Editing a minibinder against a CarD family regulator

The target is a bacterial CarD family transcriptional regulator.

Target sequence: MFKIGDKAVYPAQGVVEVKAIEAKEFSGEKKEFYILRIIDTDMTIMLPTTNVDTVGMRCLVDPDHVARVYGILREEKTANGSLPSWSRRQKIYQDKIRSGDLCEVAMVLRELYFIKEGKDLSYGEKKYLEHARRLVIQELAYAKGASEKQISEEVEKIFLH

Starting binder: NLTAEELKEIFQKLIKEIKKLRKKFRKNGGKPSPEERKKFDELFDKALEFQELYFEKQWEELQ

The two are predicted to dock like this:
Amino acid sequence: MFKIGDKAVYPAQGVVEVKAIEAKEFSGEKKEFYILRIIDTDMTIMLPTTNVDTVGMRCLVDPDHVARVYGILREEKTANGSLPSWSRRQKIYQDKIRSGDLCEVAMVLRELYFIKEGKDLSYGEKKYLEHARRLVIQELAYAKGASEKQISEEVEKIFLH
Amino acid sequence: NLTAEELKEIFQKLIKEIKKLRKKFRKNGGKPSPEERKKFDELFDKALEFQELYFEKQWEELQ
């Protein structure tokens, strides 16, 4: 159960703040909704309080998970075969980002950074990189109590050569 | 067919209208009239509908 003022993570949308809890009547029954603000935007979204688990809304990652995320980002590129087709990679990226698991999102981010080292990214690849990067940096910043700029610099240093 | 940005604009405007009605209800002691309640519920349903369309459109535009 989240309270007004709590920070949480909404899969694929990022860090949200609980701004209010509203009631709406459905056929004589009262149903409650979280009113959520997506951090760093003026965007508000609504979530039935009963749908938290279904959509995968969760608390910010703890220090152990933070360490796992950095471990994933720091994993060295392995020699392997050719990449799957773009169509297949899109499906994989979407599934990982929609999972709400920050380690899964970090895997997407890492892969796209490796591809970027070898070639210019396509428009679609750039969009996935930007999305995954935002989700990872934003949550790490909140979890660590650091600025997004500081986290962004840490991530760039991991992939510099 | 609307873009993700157009869908976002629509449901954000509906949320603003919901907030305005809620503020009006507070002025009236927090008890909306049957007509005010009906309008609030209709706006809420519409906002939820467009919010879901927006989430799906975001994925389509990422391709």

All structures and binding outcomes here are computed, not measured.

Q: The starting binder is the first baseline. Its F11 touches target M43 and I45, its R37 skims target A23, K24 and E25, and its Y54 rests on target M43. Is F11Q+R37Q+Y54L predicted to gain or lose affinity?

A: It is predicted to lose affinity. Q11 takes over binder Q12's hydrogen bond to the target T44 backbone, Q37 makes no lasting contact, and L54 still meets target M43. Lost hydrophobic cover may explain the drop.

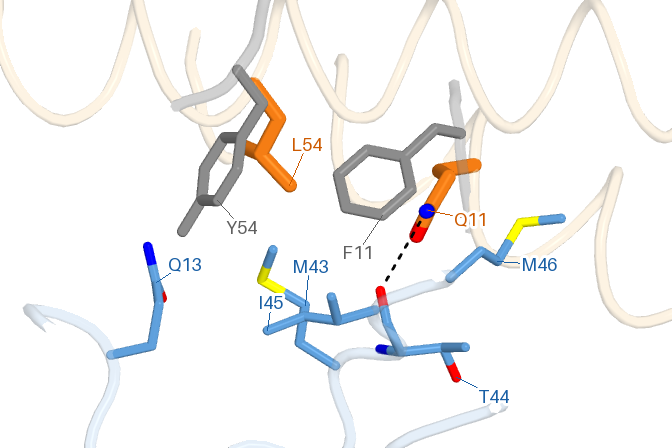
F11Q and Y54L near target M43, T44 and I45, with old side chains gray, new ones orange and target residues blue. In every panel, a dashed line is a polar contact in that particular model; the discussion ignores those that don't recur across predictions.

Q: Binder Q12 and Q51 hydrogen-bond to the backbones of target T44 and M46, respectively, and D45 forms a salt bridge with target K24. How does Q12H+D45E+Q51R compare with the baseline?

A: It probably underperforms by far, and cannot be placed reliably on the target. Histidine and arginine may not reproduce the glutamines' backbone bonds.

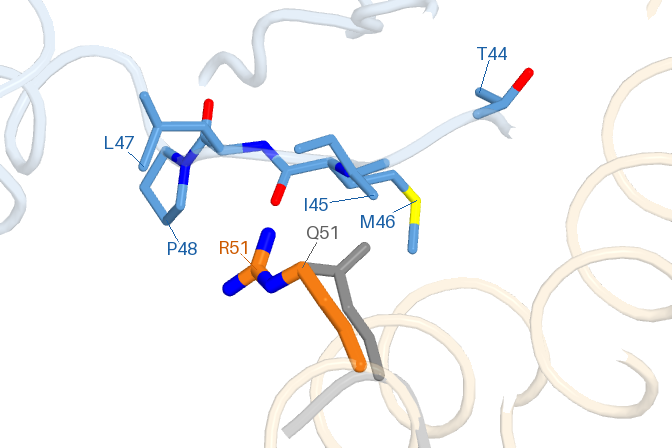
Q51R laid onto the baseline's pose, near target I45 and M46.

Q: Binder I15 touches target T44, A47 grazes target M46, and E56 pairs with target R98. Does I15K+A47L+E56W gain or lose predicted affinity?

A: It loses a great deal, and its position is uncertain. Burying lysine's charge in place of isoleucine is one plausible cause.

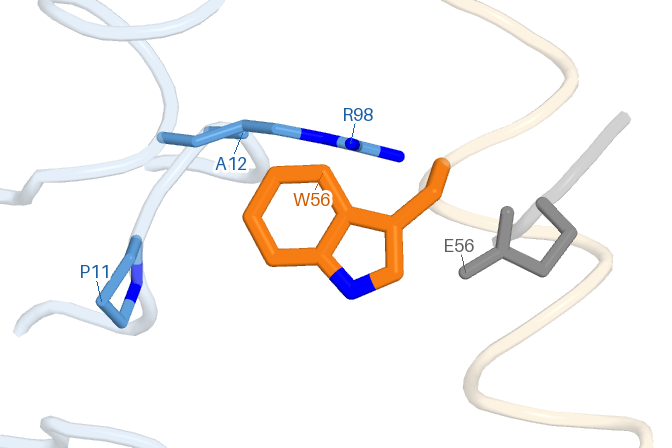
E56W near target P11, A12 and R98.

Q: Binder F40 brushes target A23, and D45 pairs with target K24. How would a mutant differing only by F40I+D45Q compare?

A: Its predicted affinity is roughly unchanged, so the baseline stays. I40 grazes target K24, while Q45 trades the salt bridge for contact with target F26. That bridge seems dispensable or compensated.

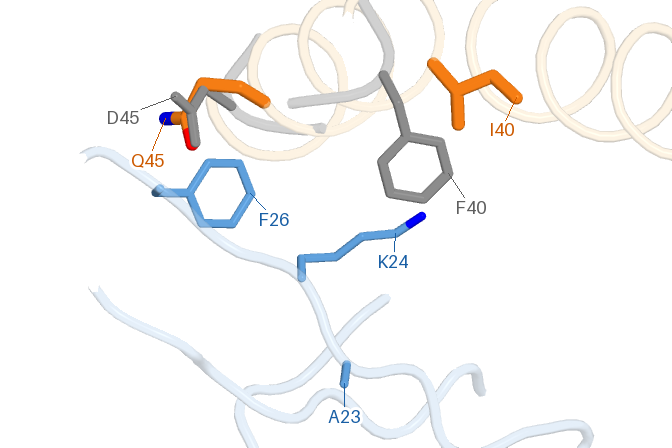
D45Q and F40I near target A23, K24 and F26.

Q: Binder K23 has no lasting target contact, and Y54 rests on target M43. Does K23A+Y54L raise or reduce predicted affinity?

A: It is predicted to reduce it sharply, with no dependable binding position. Y54L now appears in two mutants that fare worse, casting suspicion on the lost ring, though K23A could matter indirectly.

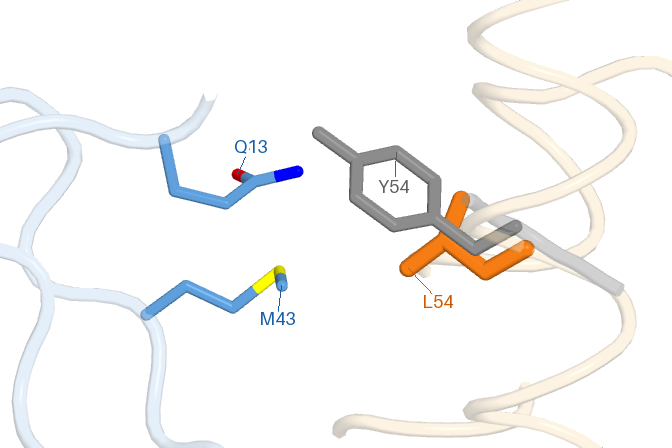
Y54L near target Q13 and M43.

Q: Binder F44 and L48 both touch target F33 and M46, and F44 also meets target K24. How does F44W+L48Y fare against the baseline?

A: It probably outperforms it, and becomes the new baseline. W44 keeps the old contacts and adds target P48. Y48 leaves target F33, reaches P48 and hydrogen-bonds to N51. Together, the larger aromatics seem to cover this mostly hydrophobic patch more fully.

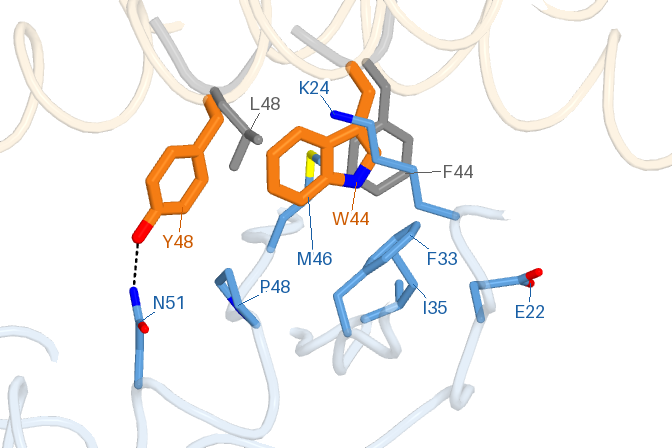
F44W and L48Y near target F33, M46, P48 and N51.

Q: Binder Q12 touches target M43 and bonds to the T44 backbone, while W44 spans target K24, F33, M46 and P48. Does predicted affinity rise or fall with Q12L+W44E?

A: It falls steeply. L12 retains only target M43, and E44 only target M46. Leucine's side chain cannot hydrogen-bond, and glutamate probably suits the nonpolar patch poorly.

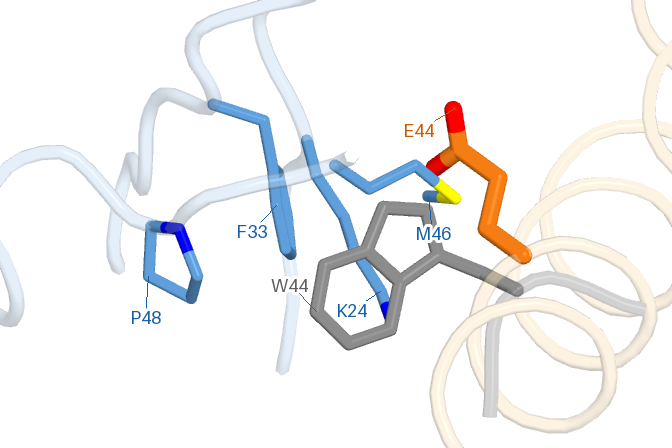
W44E near target K24, F33, M46 and P48.

Q: Binder F40 now lies against target K24 and F26, and D45 pairs with that lysine. What would F40Y+D45M do to predicted affinity?

A: Predicted affinity is lower than the baseline's. Y40 hydrogen-bonds to target E22 and K24, and M45 touches target F26. However, binder W44 loses target P48 and binder Y48 loses its bond to target N51, which may outweigh the gains.

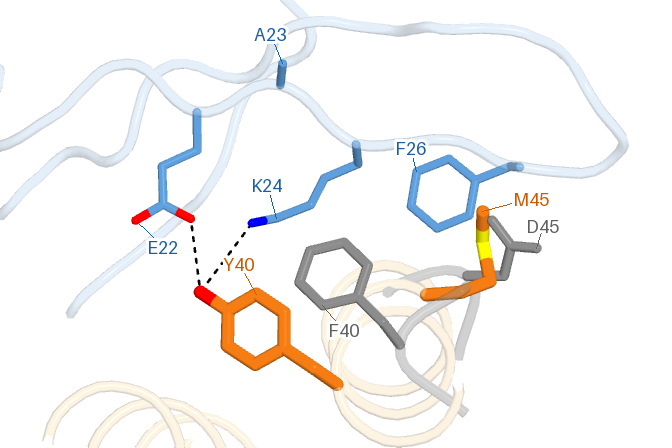
F40Y and D45M near target E22, K24 and F26.

Q: Binder I15 touches target T44 and M46, D45 pairs with target K24, and Q58 hydrogen-bonds to target Q13. Is I15H+D45Y+Q58Y expected to gain or lose affinity?

A: It is expected to lose affinity. H15 keeps the same neighbors and Y45 lies along target K24, E25 and F26, but Y58 loses the hydrogen bond. Binder W44 again leaves target P48, perhaps reflecting a poorer fit.

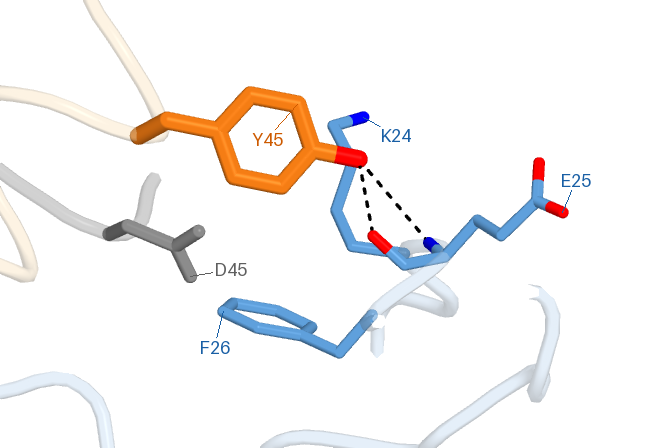
D45Y near target K24, E25 and F26.

Q: Binder D41 touches target K24 and F26 and hydrogen-bonds to S27. Binder F50 has no lasting contact, and L62 meets target K127 and Y128. How does D41N+F50Y+L62M compare with the baseline?

A: It probably outperforms it, and all three edits carry forward. N41 only skims target K24 and Y50 stays clear, but M62 adds target H131 and binder W59 gains target Y128. Flexible methionine may fit this helical surface better, though its contribution is not isolated.

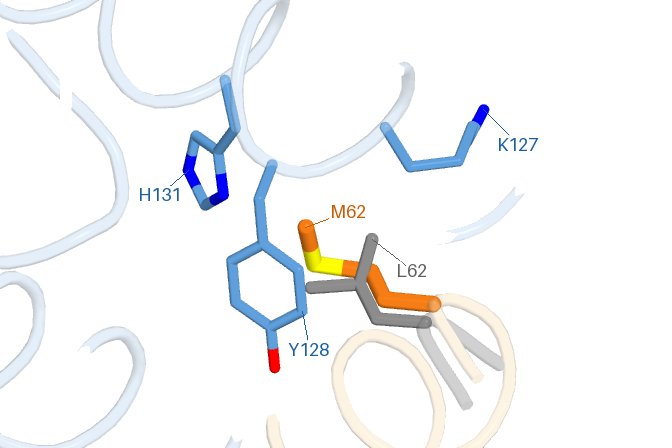
L62M near target K127, Y128 and H131.

Q: Binder D45 pairs with target K24, while Q51 touches target I45 and bonds to the M46 backbone. Does D45W+Q51E gain or lose predicted affinity?

A: It loses heavily and has no reliable placement. Glutamate lacks glutamine's side-chain hydrogen-bond donor and puts a charge beside nonpolar residues. Tryptophan's bulk could also interfere.

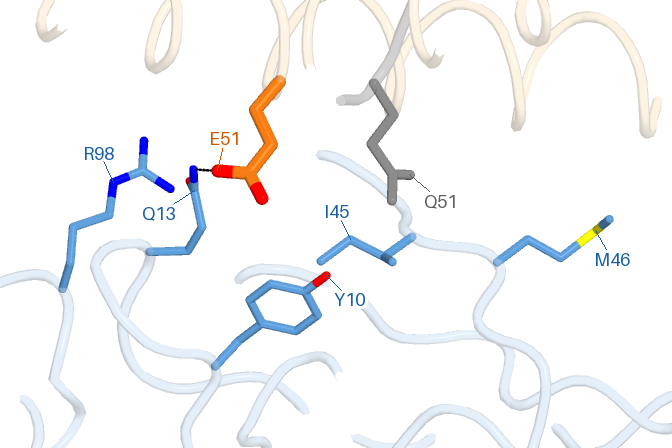
Q51E near target Y10, I45 and M46.

Q: Binder R37 has no lasting contact, Y54 rests on target M43, and M62 meets target K127, Y128 and H131. How would R37S+Y54Q+M62W compare?

A: Its predicted affinity is much lower. S37 grazes target F26 and W62 keeps methionine's partners, but Q54 leaves target M43, as do binder F11 and Q12. Uncovering that methionine may be the main cost.

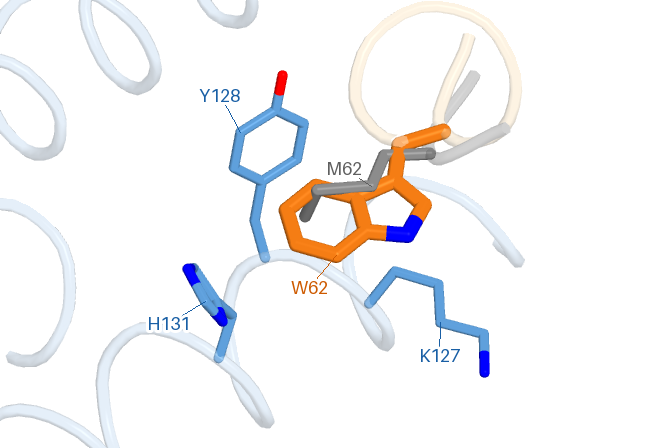
M62W near target K127, Y128 and H131.

Q: Binder F55 sits against target Y10, Q13 and I45. Does F55S raise or reduce predicted affinity?

A: It is predicted to reduce it sharply. S55 makes no lasting contact, and binder Q12 loses its bond to the target T44 backbone. This lone edit suggests that the ring anchors the surrounding interface.

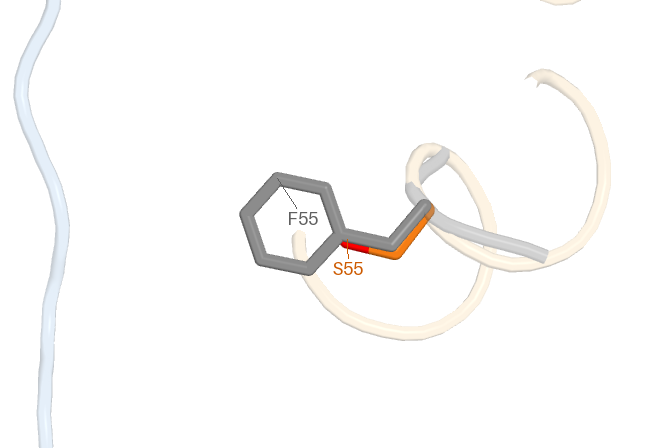
F55S, with the old binder laid onto the new pose and no target residue close enough to draw.

Q: Binder R22 forms a salt bridge with target E22. How does R22L fare against the baseline?

A: It probably outperforms it, and becomes the baseline. L22 rests against target E22, and binder I15 gains target I45. Leucine may sit more snugly there, while binder R26 supplies a salt bridge to the same glutamate.

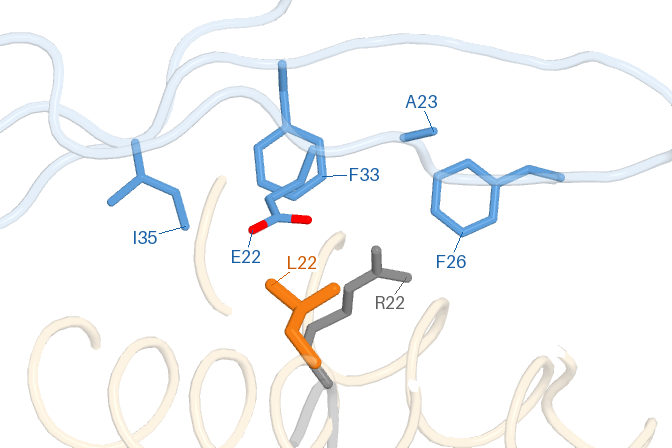
R22L near target E22, F33 and I35.

Q: Binder I18 touches target M46, and E56 pairs with target R98. Does predicted affinity rise or fall with I18A+E56Y?

A: It falls. Neither new residue keeps a target contact, and binder I15 loses target I45. Alanine is probably too short to help enclose target M46, and the missing salt bridge may contribute.

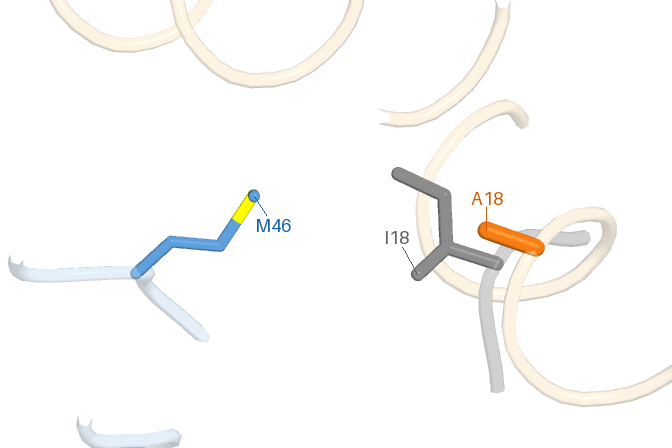
I18A near target M46.

Q: Binder D45 and E56 pair with target K24 and R98, respectively. What would D45E+E56D do to predicted affinity?

A: Predicted affinity is comparable, so the baseline stays. E45 keeps its salt bridge, while the shorter D56 only just reaches target R98. That pairing therefore seems a minor contributor.

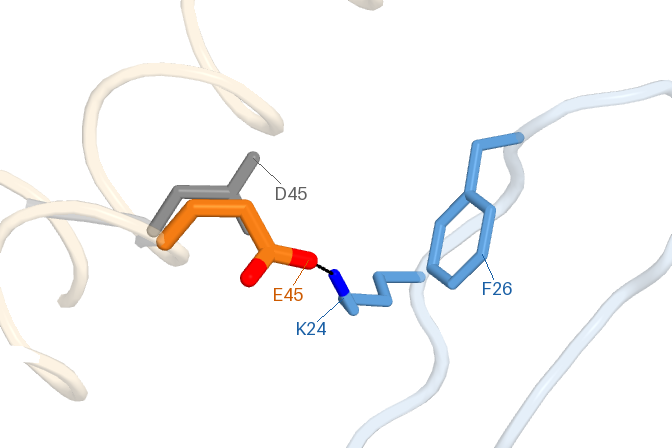
D45E near target K24 and F26.

Q: Binder R26 pairs with target E22, F40 touches target K24 and F33, and Y54 rests on target M43. Is R26N+F40L+Y54R expected to gain or lose affinity?

A: It is expected to lose a great deal. N26 and L40 make no lasting contact. R54 still meets target M43, but binder Q12 loses its backbone bond. The lost rings and salt bridge may all contribute.

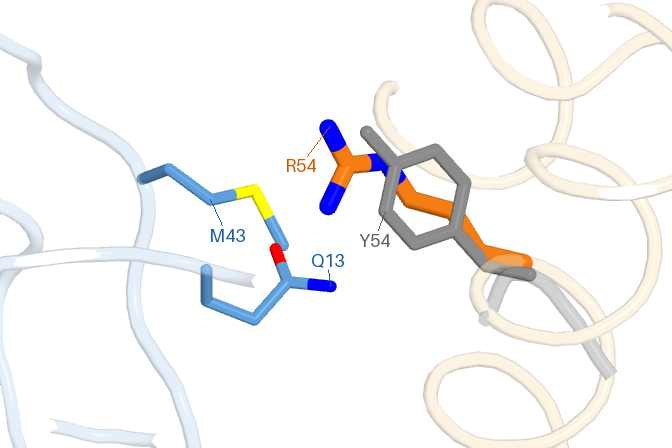
Y54R near target Q13 and M43.

Q: Binder L22 touches target E22, W44 spans target K24, F33, M46 and P48, and F55 meets target Y10, Q13 and I45. How does L22A+W44D+F55V compare with the baseline?

A: It probably underperforms by far, with no trustworthy placement. Removing both aromatic anchors likely explains this, consistent with the mutants carrying W44E and F55S.

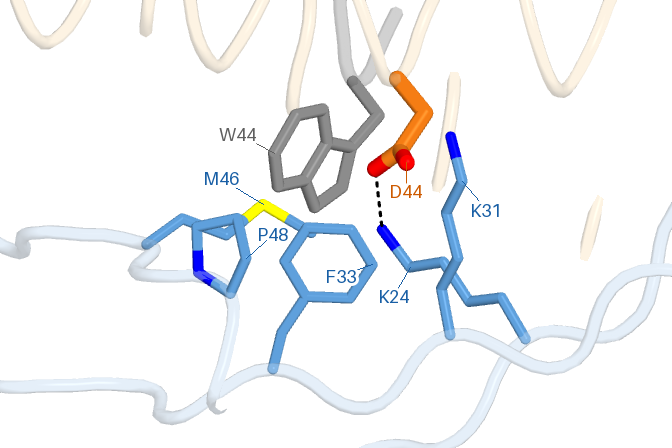
W44D near target K24, F33, M46 and P48.

Q: Binder R26 pairs with target E22, and F40 touches target K24 and F33. Does R26V+F40R gain or lose predicted affinity?

A: It loses heavily. V26 makes no lasting contact, R40 merely brushes target E25, and binder I15 and I18 leave target M46. Valine cannot form the salt bridge, and arginine may be unwelcome beside target K24.

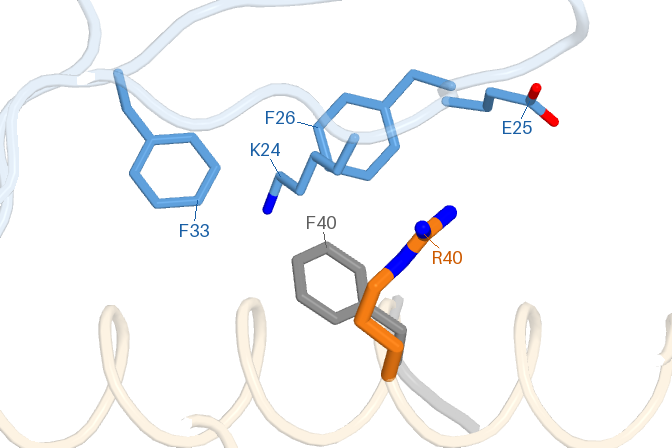
F40R near target K24, E25 and F33.

The best design carries R22L+D41N+F44W+L48Y+F50Y+L62M. It has a confidently modelled interface and is predicted to bind far better than the start.

Final binder: NLTAEELKEIFQKLIKEIKKLLKKFRKNGGKPSPEERKKFNELWDKAYEYQELYFEKQWEEMQ

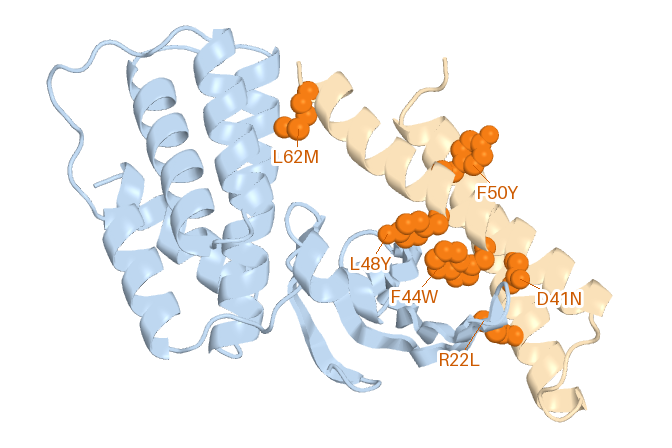
The final complex, with the target pale blue, the binder pale orange and changed side chains as orange spheres.

The predictions favor hydrophobic cover over the target's strands. On the binder, that means F55 against target Y10, Q13 and I45, the W44 and Y48 pair around target P48, F11 and Y54 on target M43, and I15 and I18 on target M46. They also favor keeping the backbone-bonding glutamines at binder positions 12 and 51, leucine at 22 with arginine at 26 beside target E22, and W59 and M62 against the target's helices. Binder positions 45 and 56 appear to tolerate conservative changes.

The models argue against shrinking F55 or putting an acid at binder position 44. Mutants that replace Y54, Q12 or Q51, or put a large hydrophobic residue at 45, also fare worse, although those edits always come with others.